Student: KinN offers a site where greasy and aromatic side chains on strands lie among polar groups and charges. How can a helical minibinder cover the former while satisfying the latter?

The target is: MTWTTERVEGADLDLEAVLDVYRSSGLGERRPIEDVERFAAMVRNANLVVVARDAEGRLIGIARSISDFSYATYLSDIAVSGDYQRSGIGRALIDATQKEAPQAKIILLSAPAAVEYYPHIGFTQHNSAWVLNP

The starting binder, 84 residues long, is: SEEVERLAAQLSTLAEAAIEVATKGGSPDEIKVPMDEEDRRDFRTMNEAVSRMENFGERDEEELRLARDVTLRLLARLAEKASQ

Co-folded model of the target and the binder:
């Protein structure tokens, strides 16, 4: 299964495709996806957005961040389509995010169910907050 | 303007995250993460910027960018200090 990652502008994304990824990943249950105008604002106002697409260009993953590109990147949302989970896409999205701001720490707040995933890819736990040092 | 609106939205998002970390997900008026003088100063800067943005519509792009960046740095420090 072939897929790639790329940085994009959130405003250029097809909002329905983004909503489909949020729903399929389960993240949609913890985000205001019913409020379409608010959700669209969340997507367009992030300044560091990386996506994953399959070989046909379909959106299958997204990492949506706010970064100063020097000290810190707040990774607000990371979602991978349910059909592509366990394909390494989540790690690739984090790696691509890090490459855009290689000196910045990545901070995220995880749901309790995700607590064991992030240490395997280099994060250190700070209760519910997580930091990946440069 | 579009950039001012983007910065304001970014600041709001980061401020919610900083408060979430500082309170360890509890009551928003109960700070549970230890804060040194720099943290307290930055926390005040964040709160004042959010208040001005929400209450009076005051939107200076450079002030919002500074507040956004201050809040990002604060969030990173609080996240590290929330660790045991």
């Amino acid at each position: 299964m072939t897929w790639t990652t790329e940085r994009v502008e959130g405003a250029d994304l097809d909002l329905e495709a983004v909503l489909d990824v949020y729903r399929s990943s389960g993240l949609g249950e913890r985000r205001p996806i019913e409020d379409v105008e608010r959700f669209a604002a969340m997507v367009r106002n992030a300044n560091l957005v990386v996506v994953a697409r399959d070989a046909e260009g379909r959106l299958i993953g997204i990492a949506r961040s706010i970064s100063d590109f020097s000290y810190a990147t707040y990774l607000s949302d990371i979602a991978v389509s349910g059909d592509y989970q366990r394909s390494g896409i989540g790690r690739a999205l984090i790696d691509a995010t890090q490459k855009e701001a290689p000196q910045a720490k990545i901070i995220l707040l995880s749901a309790p169910a995700a607590v064991e995933y992030y240490p395997h890819i280099g994060f250190t736990q700070h209760n519910s907050a997580w930091v990946l040092n440069p | 303007s579009e950039e001012v609106e983007r910065l304001a939205a970014q600041l709001s998002t980061l401020a919610e995250a900083a408060i979430e970390v500082a309170t360890k997900g509890g009551s928003p008026d109960e700070i549970k993460v230890p804060m040194d003088e720099e943290d307290r100063r930055d926390f005040r800067t964040m709160n004042e910027a959010v208040s001005r943005m929400e209450n009076f519509g005051e939107r200076d792009e450079e002030e919002l960018r500074l507040a956004r960046d201050v809040t990002l740095r604060l969030l990173a420090r609080l996240a590290e200090k929330a660790s045991q």

Tutor: We can compare each step with the baseline, the best design so far. All structures and binding outcomes here are computed, not measured.

Student: Does the binder's L14F variant bind more tightly than the baseline?

Tutor: No, predicted binding is far weaker. L14, on helix 1, rests against the target's I66 and Y74. Phenylalanine leaves no reliable binding pose, perhaps because its rigid ring fits poorly there.

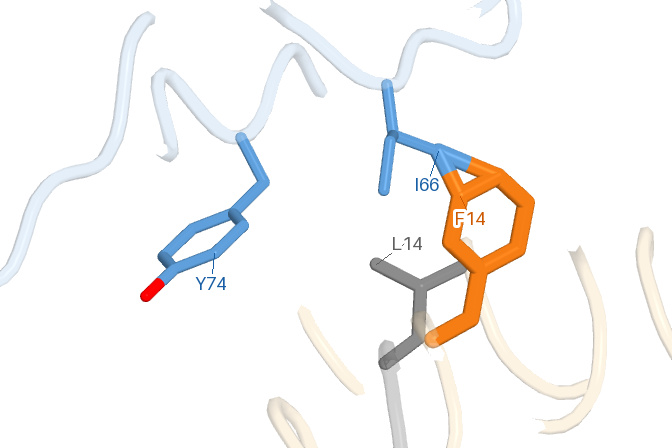
L14F beside target I66 and Y74, with the old side chain gray, the new one orange and target residues blue. Here and below, any dashes link polar atoms that lie close in one sampled model; the description keeps to bonds found in a majority of the models.

Student: Do F56E and S83N together leave affinity intact?

Tutor: Predicted affinity actually increases, so both enter the baseline. Loop position 56 has no steady target contact either way. At 83, serine hydrogen-bonds to target H126, whereas asparagine bonds to the backbone of target A129. Binder A82 loses its backbone bond to target N127. The new bond may help, but neither change is isolated.

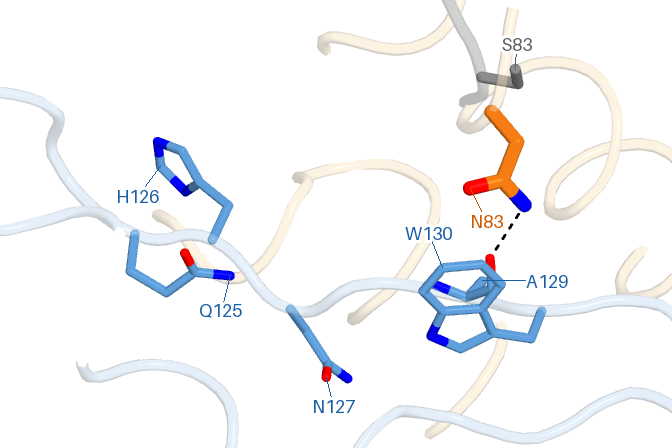
S83N near target H126, N127 and A129.

Student: Does A9L strengthen, weaken or preserve binding?

Tutor: It weakens it greatly, by this estimate. On helix 1, leucine keeps alanine's contact with target N45 and reaches target A41. The A82 bond returns, but binder R6 loses its hydrogen bond to target R44's backbone. Extra bulk may shift the helix.

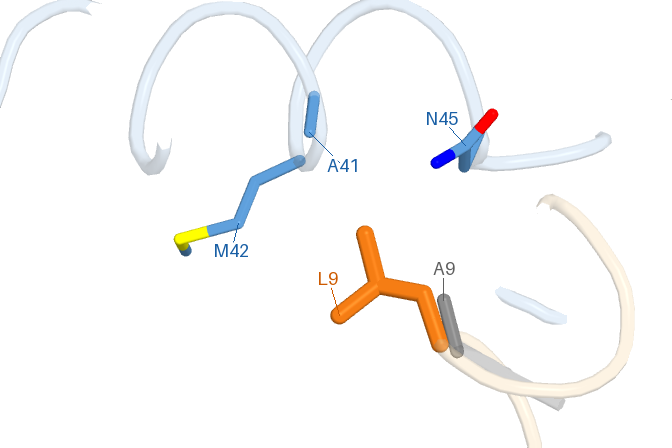
A9L near target A41, M42 and N45.

Student: Will T13W with R77W let the binder engage more strongly?

Tutor: No, less strongly, as modelled. T13 touches target I66 and Y74; tryptophan keeps I66 but trades Y74 for A41, M42 and N45. On helix 3, R77 only grazes target Y71, while tryptophan packs and hydrogen-bonds there. Losing Y74 may outweigh these gains, though either change could be responsible.

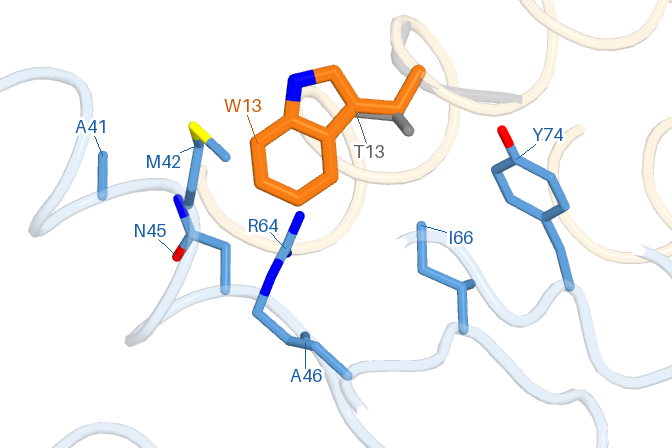
T13W among target A41, M42, N45, I66 and Y74.

Student: Does A17Q outperform the baseline?

Tutor: No, it is predicted to underperform badly. A17, on helix 1, sits against target Y74, and with glutamine the binder has no dependable placement. That spot probably lacks room for a longer, polar side chain.

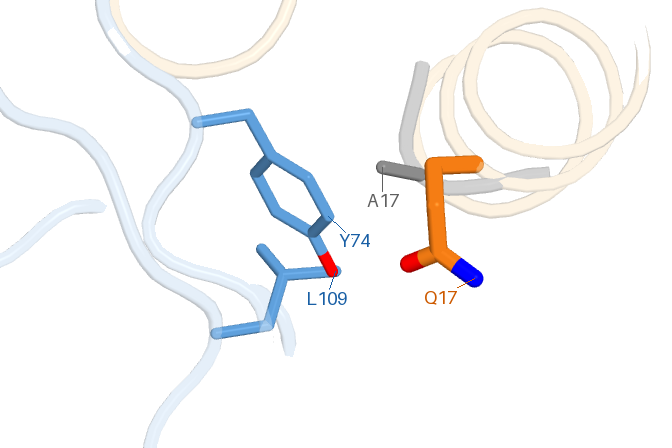
A17Q near target Y74 and L109.

Student: Would I regret ordering R73L?

Tutor: Probably; computed binding gets worse. Both side chains lean on target Y71 from helix 3. Elsewhere, contact with target I107 passes from binder A76 to A79, and binder R6 loses its bond to target A46's backbone, suggesting an unhelpful repositioning.

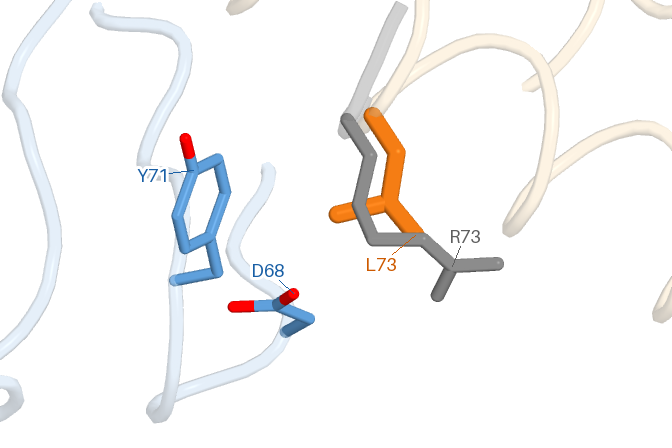
R73L near target D68 and Y71.

Student: Does D69R bind more tightly?

Tutor: No, binding is predicted to be much weaker. D69, on helix 3, lies near the target's negatively charged D68, so reversing its charge looks attractive. Yet arginine yields no convincing complex, and the contacts don't explain why.

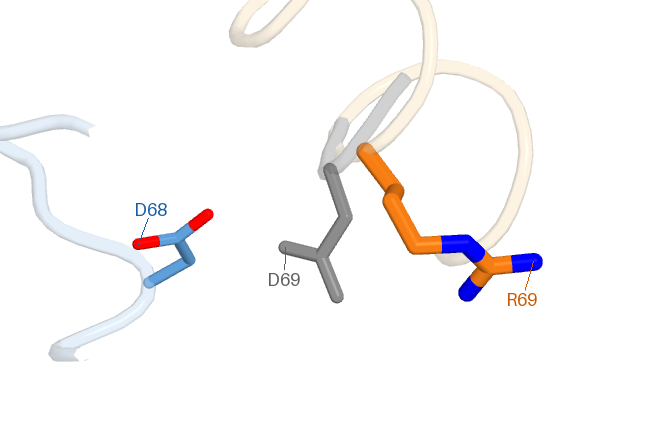
D69R beside target D68.

Student: Is affinity intact after Q10M plus A76M?

Tutor: No, modelled affinity drops sharply, and the pose becomes uncertain. Q10 hydrogen-bonds to target N45's backbone and touches target I66, while A76 lies against target Y71 and I107. Methionine cannot replace that bond at 10 and may crowd 76; the effects aren't separable.

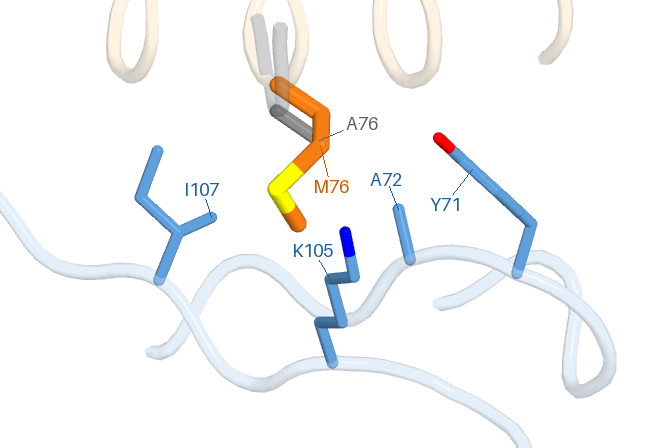
A76M near target Y71, A72, K105 and I107.

Student: What is your estimate for L75W?

Tutor: It is expected to weaken binding greatly. L75, on helix 3, nestles against target Y74 and I107. Tryptophan gives no trustworthy arrangement, plausibly because it is too large, despite being hydrophobic.

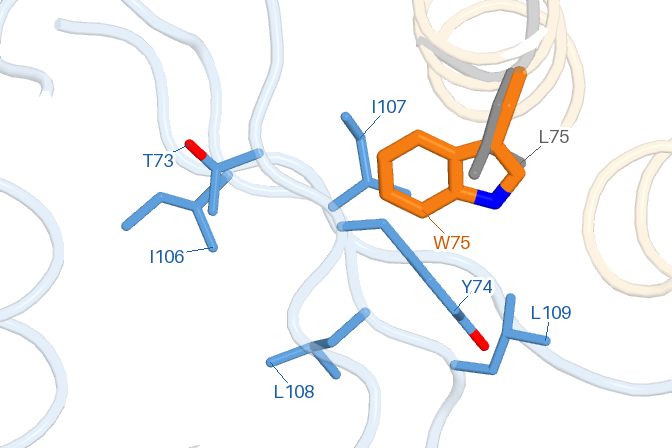
L75W laid onto the earlier design's pose, near target Y74, I107 and L109.

Student: Will E30N let the binder engage more strongly?

Tutor: Yes, more strongly by prediction, and it joins the baseline. This loop position makes no lasting target contact with either residue. A negative charge disappears, but the contacts offer no explanation for the gain.

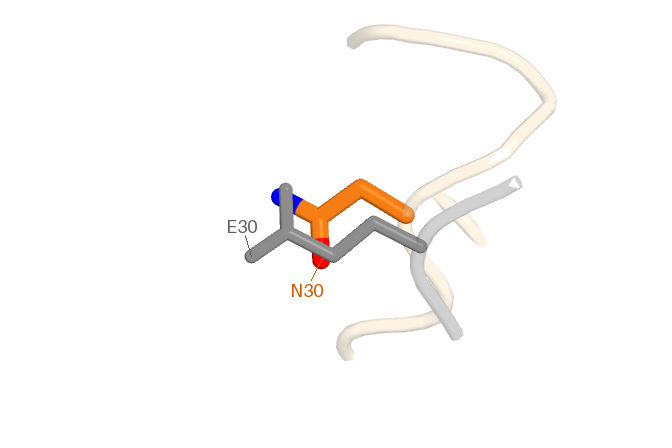
E30N, with no target residue close enough to draw.

Student: Does E80R outperform that baseline?

Tutor: No, its computed binding is far worse. E80, on helix 3, forms a salt bridge with target K105. Arginine would put positive against positive, which probably explains why no reliable complex emerges.

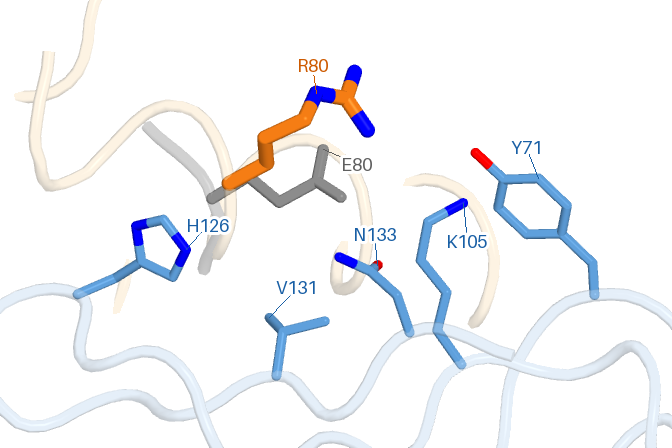
E80R near target K105 and H126.

Student: Would I regret ordering E20Q with N83S?

Tutor: Probably; predicted binding gets worse. Position 20, on helix 1, touches target L109 either way. Restoring serine at 83 swaps the bond to target A129's backbone for contact with target H126. This again suggests asparagine helps, but again a second change accompanies it.

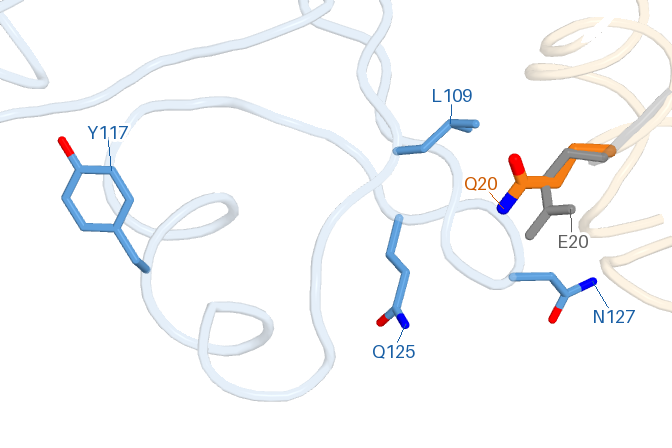
E20Q near target L109, Y117, Q125 and N127.

Student: Does R68Q bind more tightly?

Tutor: No, far more weakly, as modelled. R68, on helix 3, only brushes target N47, I66 and S67, yet glutamine leaves the binder's placement unresolved. Such light contacts don't account for so large a loss.

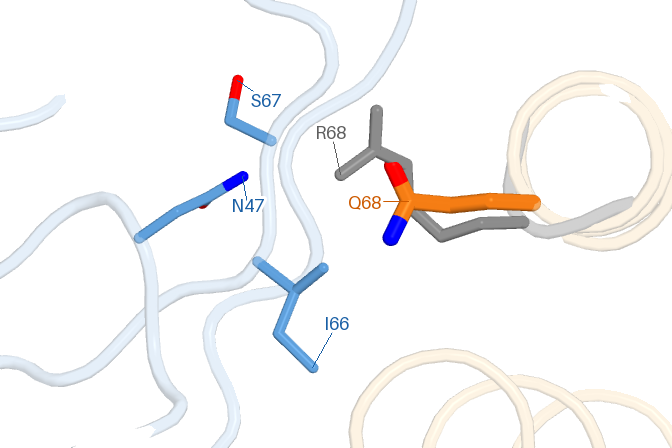
R68Q near target N47, I66 and S67.

Student: Does pairing R68Q with A76V leave affinity intact?

Tutor: No, predicted affinity falls steeply, with no credible pose. A76 touches target I107, where branched valine might crowd. But R68Q alone already does comparable harm, so valine's effect remains unknown.

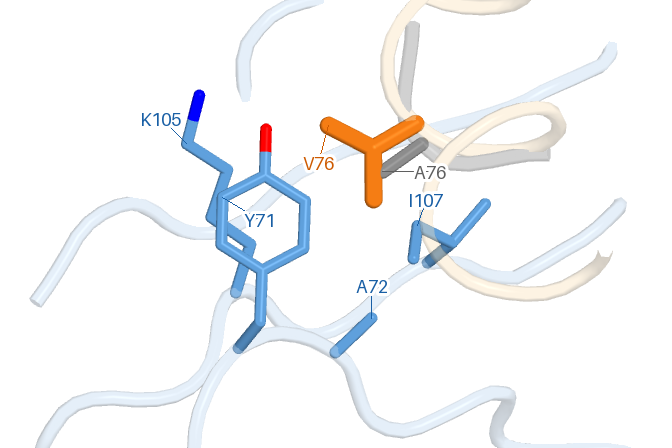
A76V near target Y71, A72, K105 and I107.

Student: Does Q10F strengthen, weaken or preserve binding?

Tutor: It weakens it severely, by this estimate, leaving no dependable complex. Phenylalanine could suit target I66, but cannot supply glutamine's hydrogen bond from helix 1 to target N45's backbone. The lost bond, the added bulk or both may matter.

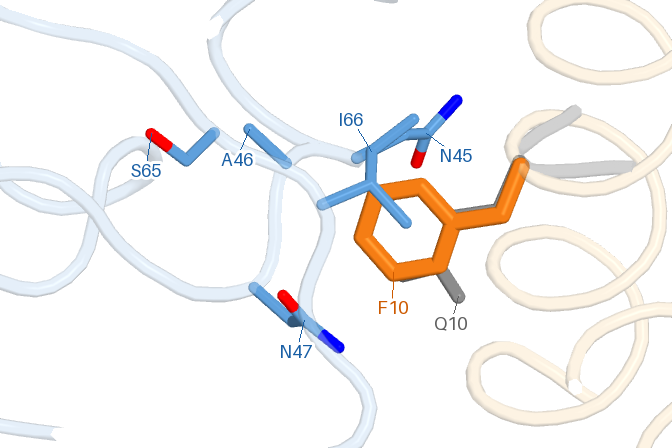
Q10F laid onto the earlier design's pose, near target N45 and I66.

Student: Will L14E with G25A make engagement stronger?

Tutor: No, it is predicted to be much weaker, and the pose is unreliable. Glutamate puts charge where leucine covers target I66 and Y74, which is probably costly. Loop residue G25 merely skims target Q125 and N127, though losing its flexibility could contribute.

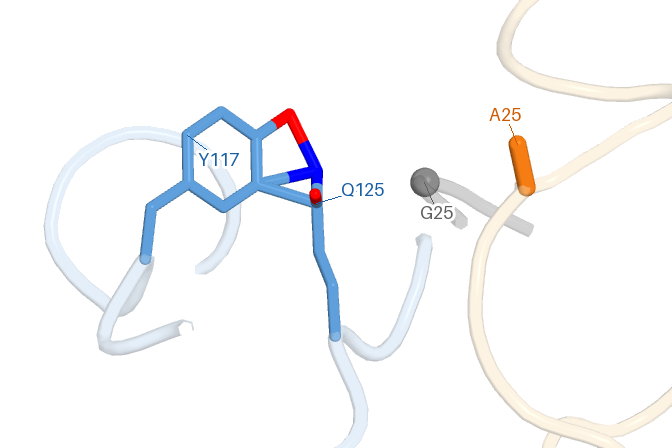
G25A laid onto the earlier design's pose, near target Y117 and Q125.

Student: Does V21A with R68L outperform the baseline?

Tutor: No, it underperforms heavily in the prediction, with no convincing placement. Alanine shortens a helix 1 side chain that meets target L109, while leucine replaces the arginine near target N47, I66 and S67. Either could hurt, especially given the earlier sensitivity at 68.

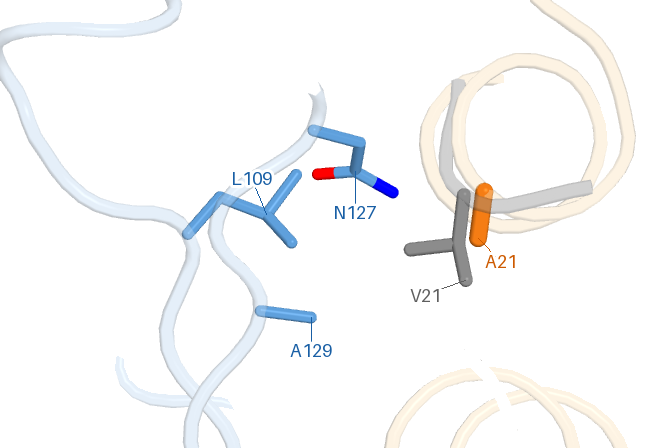
V21A laid onto the earlier design's pose, near target L109, N127 and A129.

Student: Would I regret ordering E20Y?

Tutor: No, it improves predicted binding and is kept. Both residues lie against target L109, but tyrosine's ring probably offers that hydrophobic side chain a better partner than charged glutamate does.

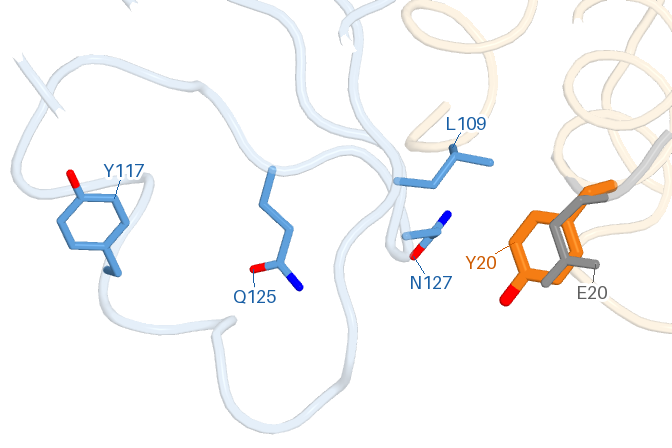
E20Y near target L109, Y117, Q125 and N127.

Student: Which design comes out best overall?

Tutor: The one carrying E20Y, E30N, F56E and S83N. It is predicted to bind far better than the start, with a confidently modelled interface.

Its sequence is: SEEVERLAAQLSTLAEAAIYVATKGGSPDNIKVPMDEEDRRDFRTMNEAVSRMENEGERDEEELRLARDVTLRLLARLAEKANQ

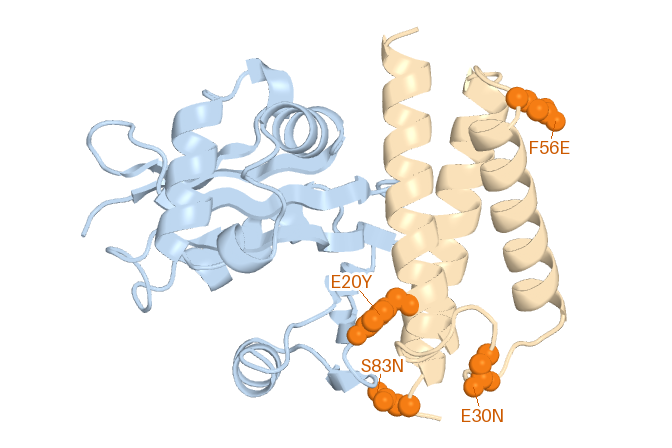
The final complex, with the target pale blue, the binder pale orange and side chains that differ from the start as orange spheres.

Student: So what does this target want from a binder?

Tutor: The predictions favor helices 1 and 3 fitting closely over the target's strands. Binder T13 and L14 cover target I66 and Y74, binder A17 and L75 also meet Y74, and binder A76 meets I107. Modest, mostly hydrophobic side chains suit this center, while an aromatic ring is favored at 20, joining V21 against target L109.

Polar contacts frame that patch. Binder R6 and Q10 hydrogen-bond to the backbone around target N45, R6 pairs with target E9, and binder E80 pairs with target K105. The predictions also favor keeping the binder's R68, D69 and R73, with asparagine at 30 and, less certainly, at 83. They disfavor extra bulk at 9, 14, 17 and 75, hydrophobic replacements at 10, and positive charge at 69 or 80.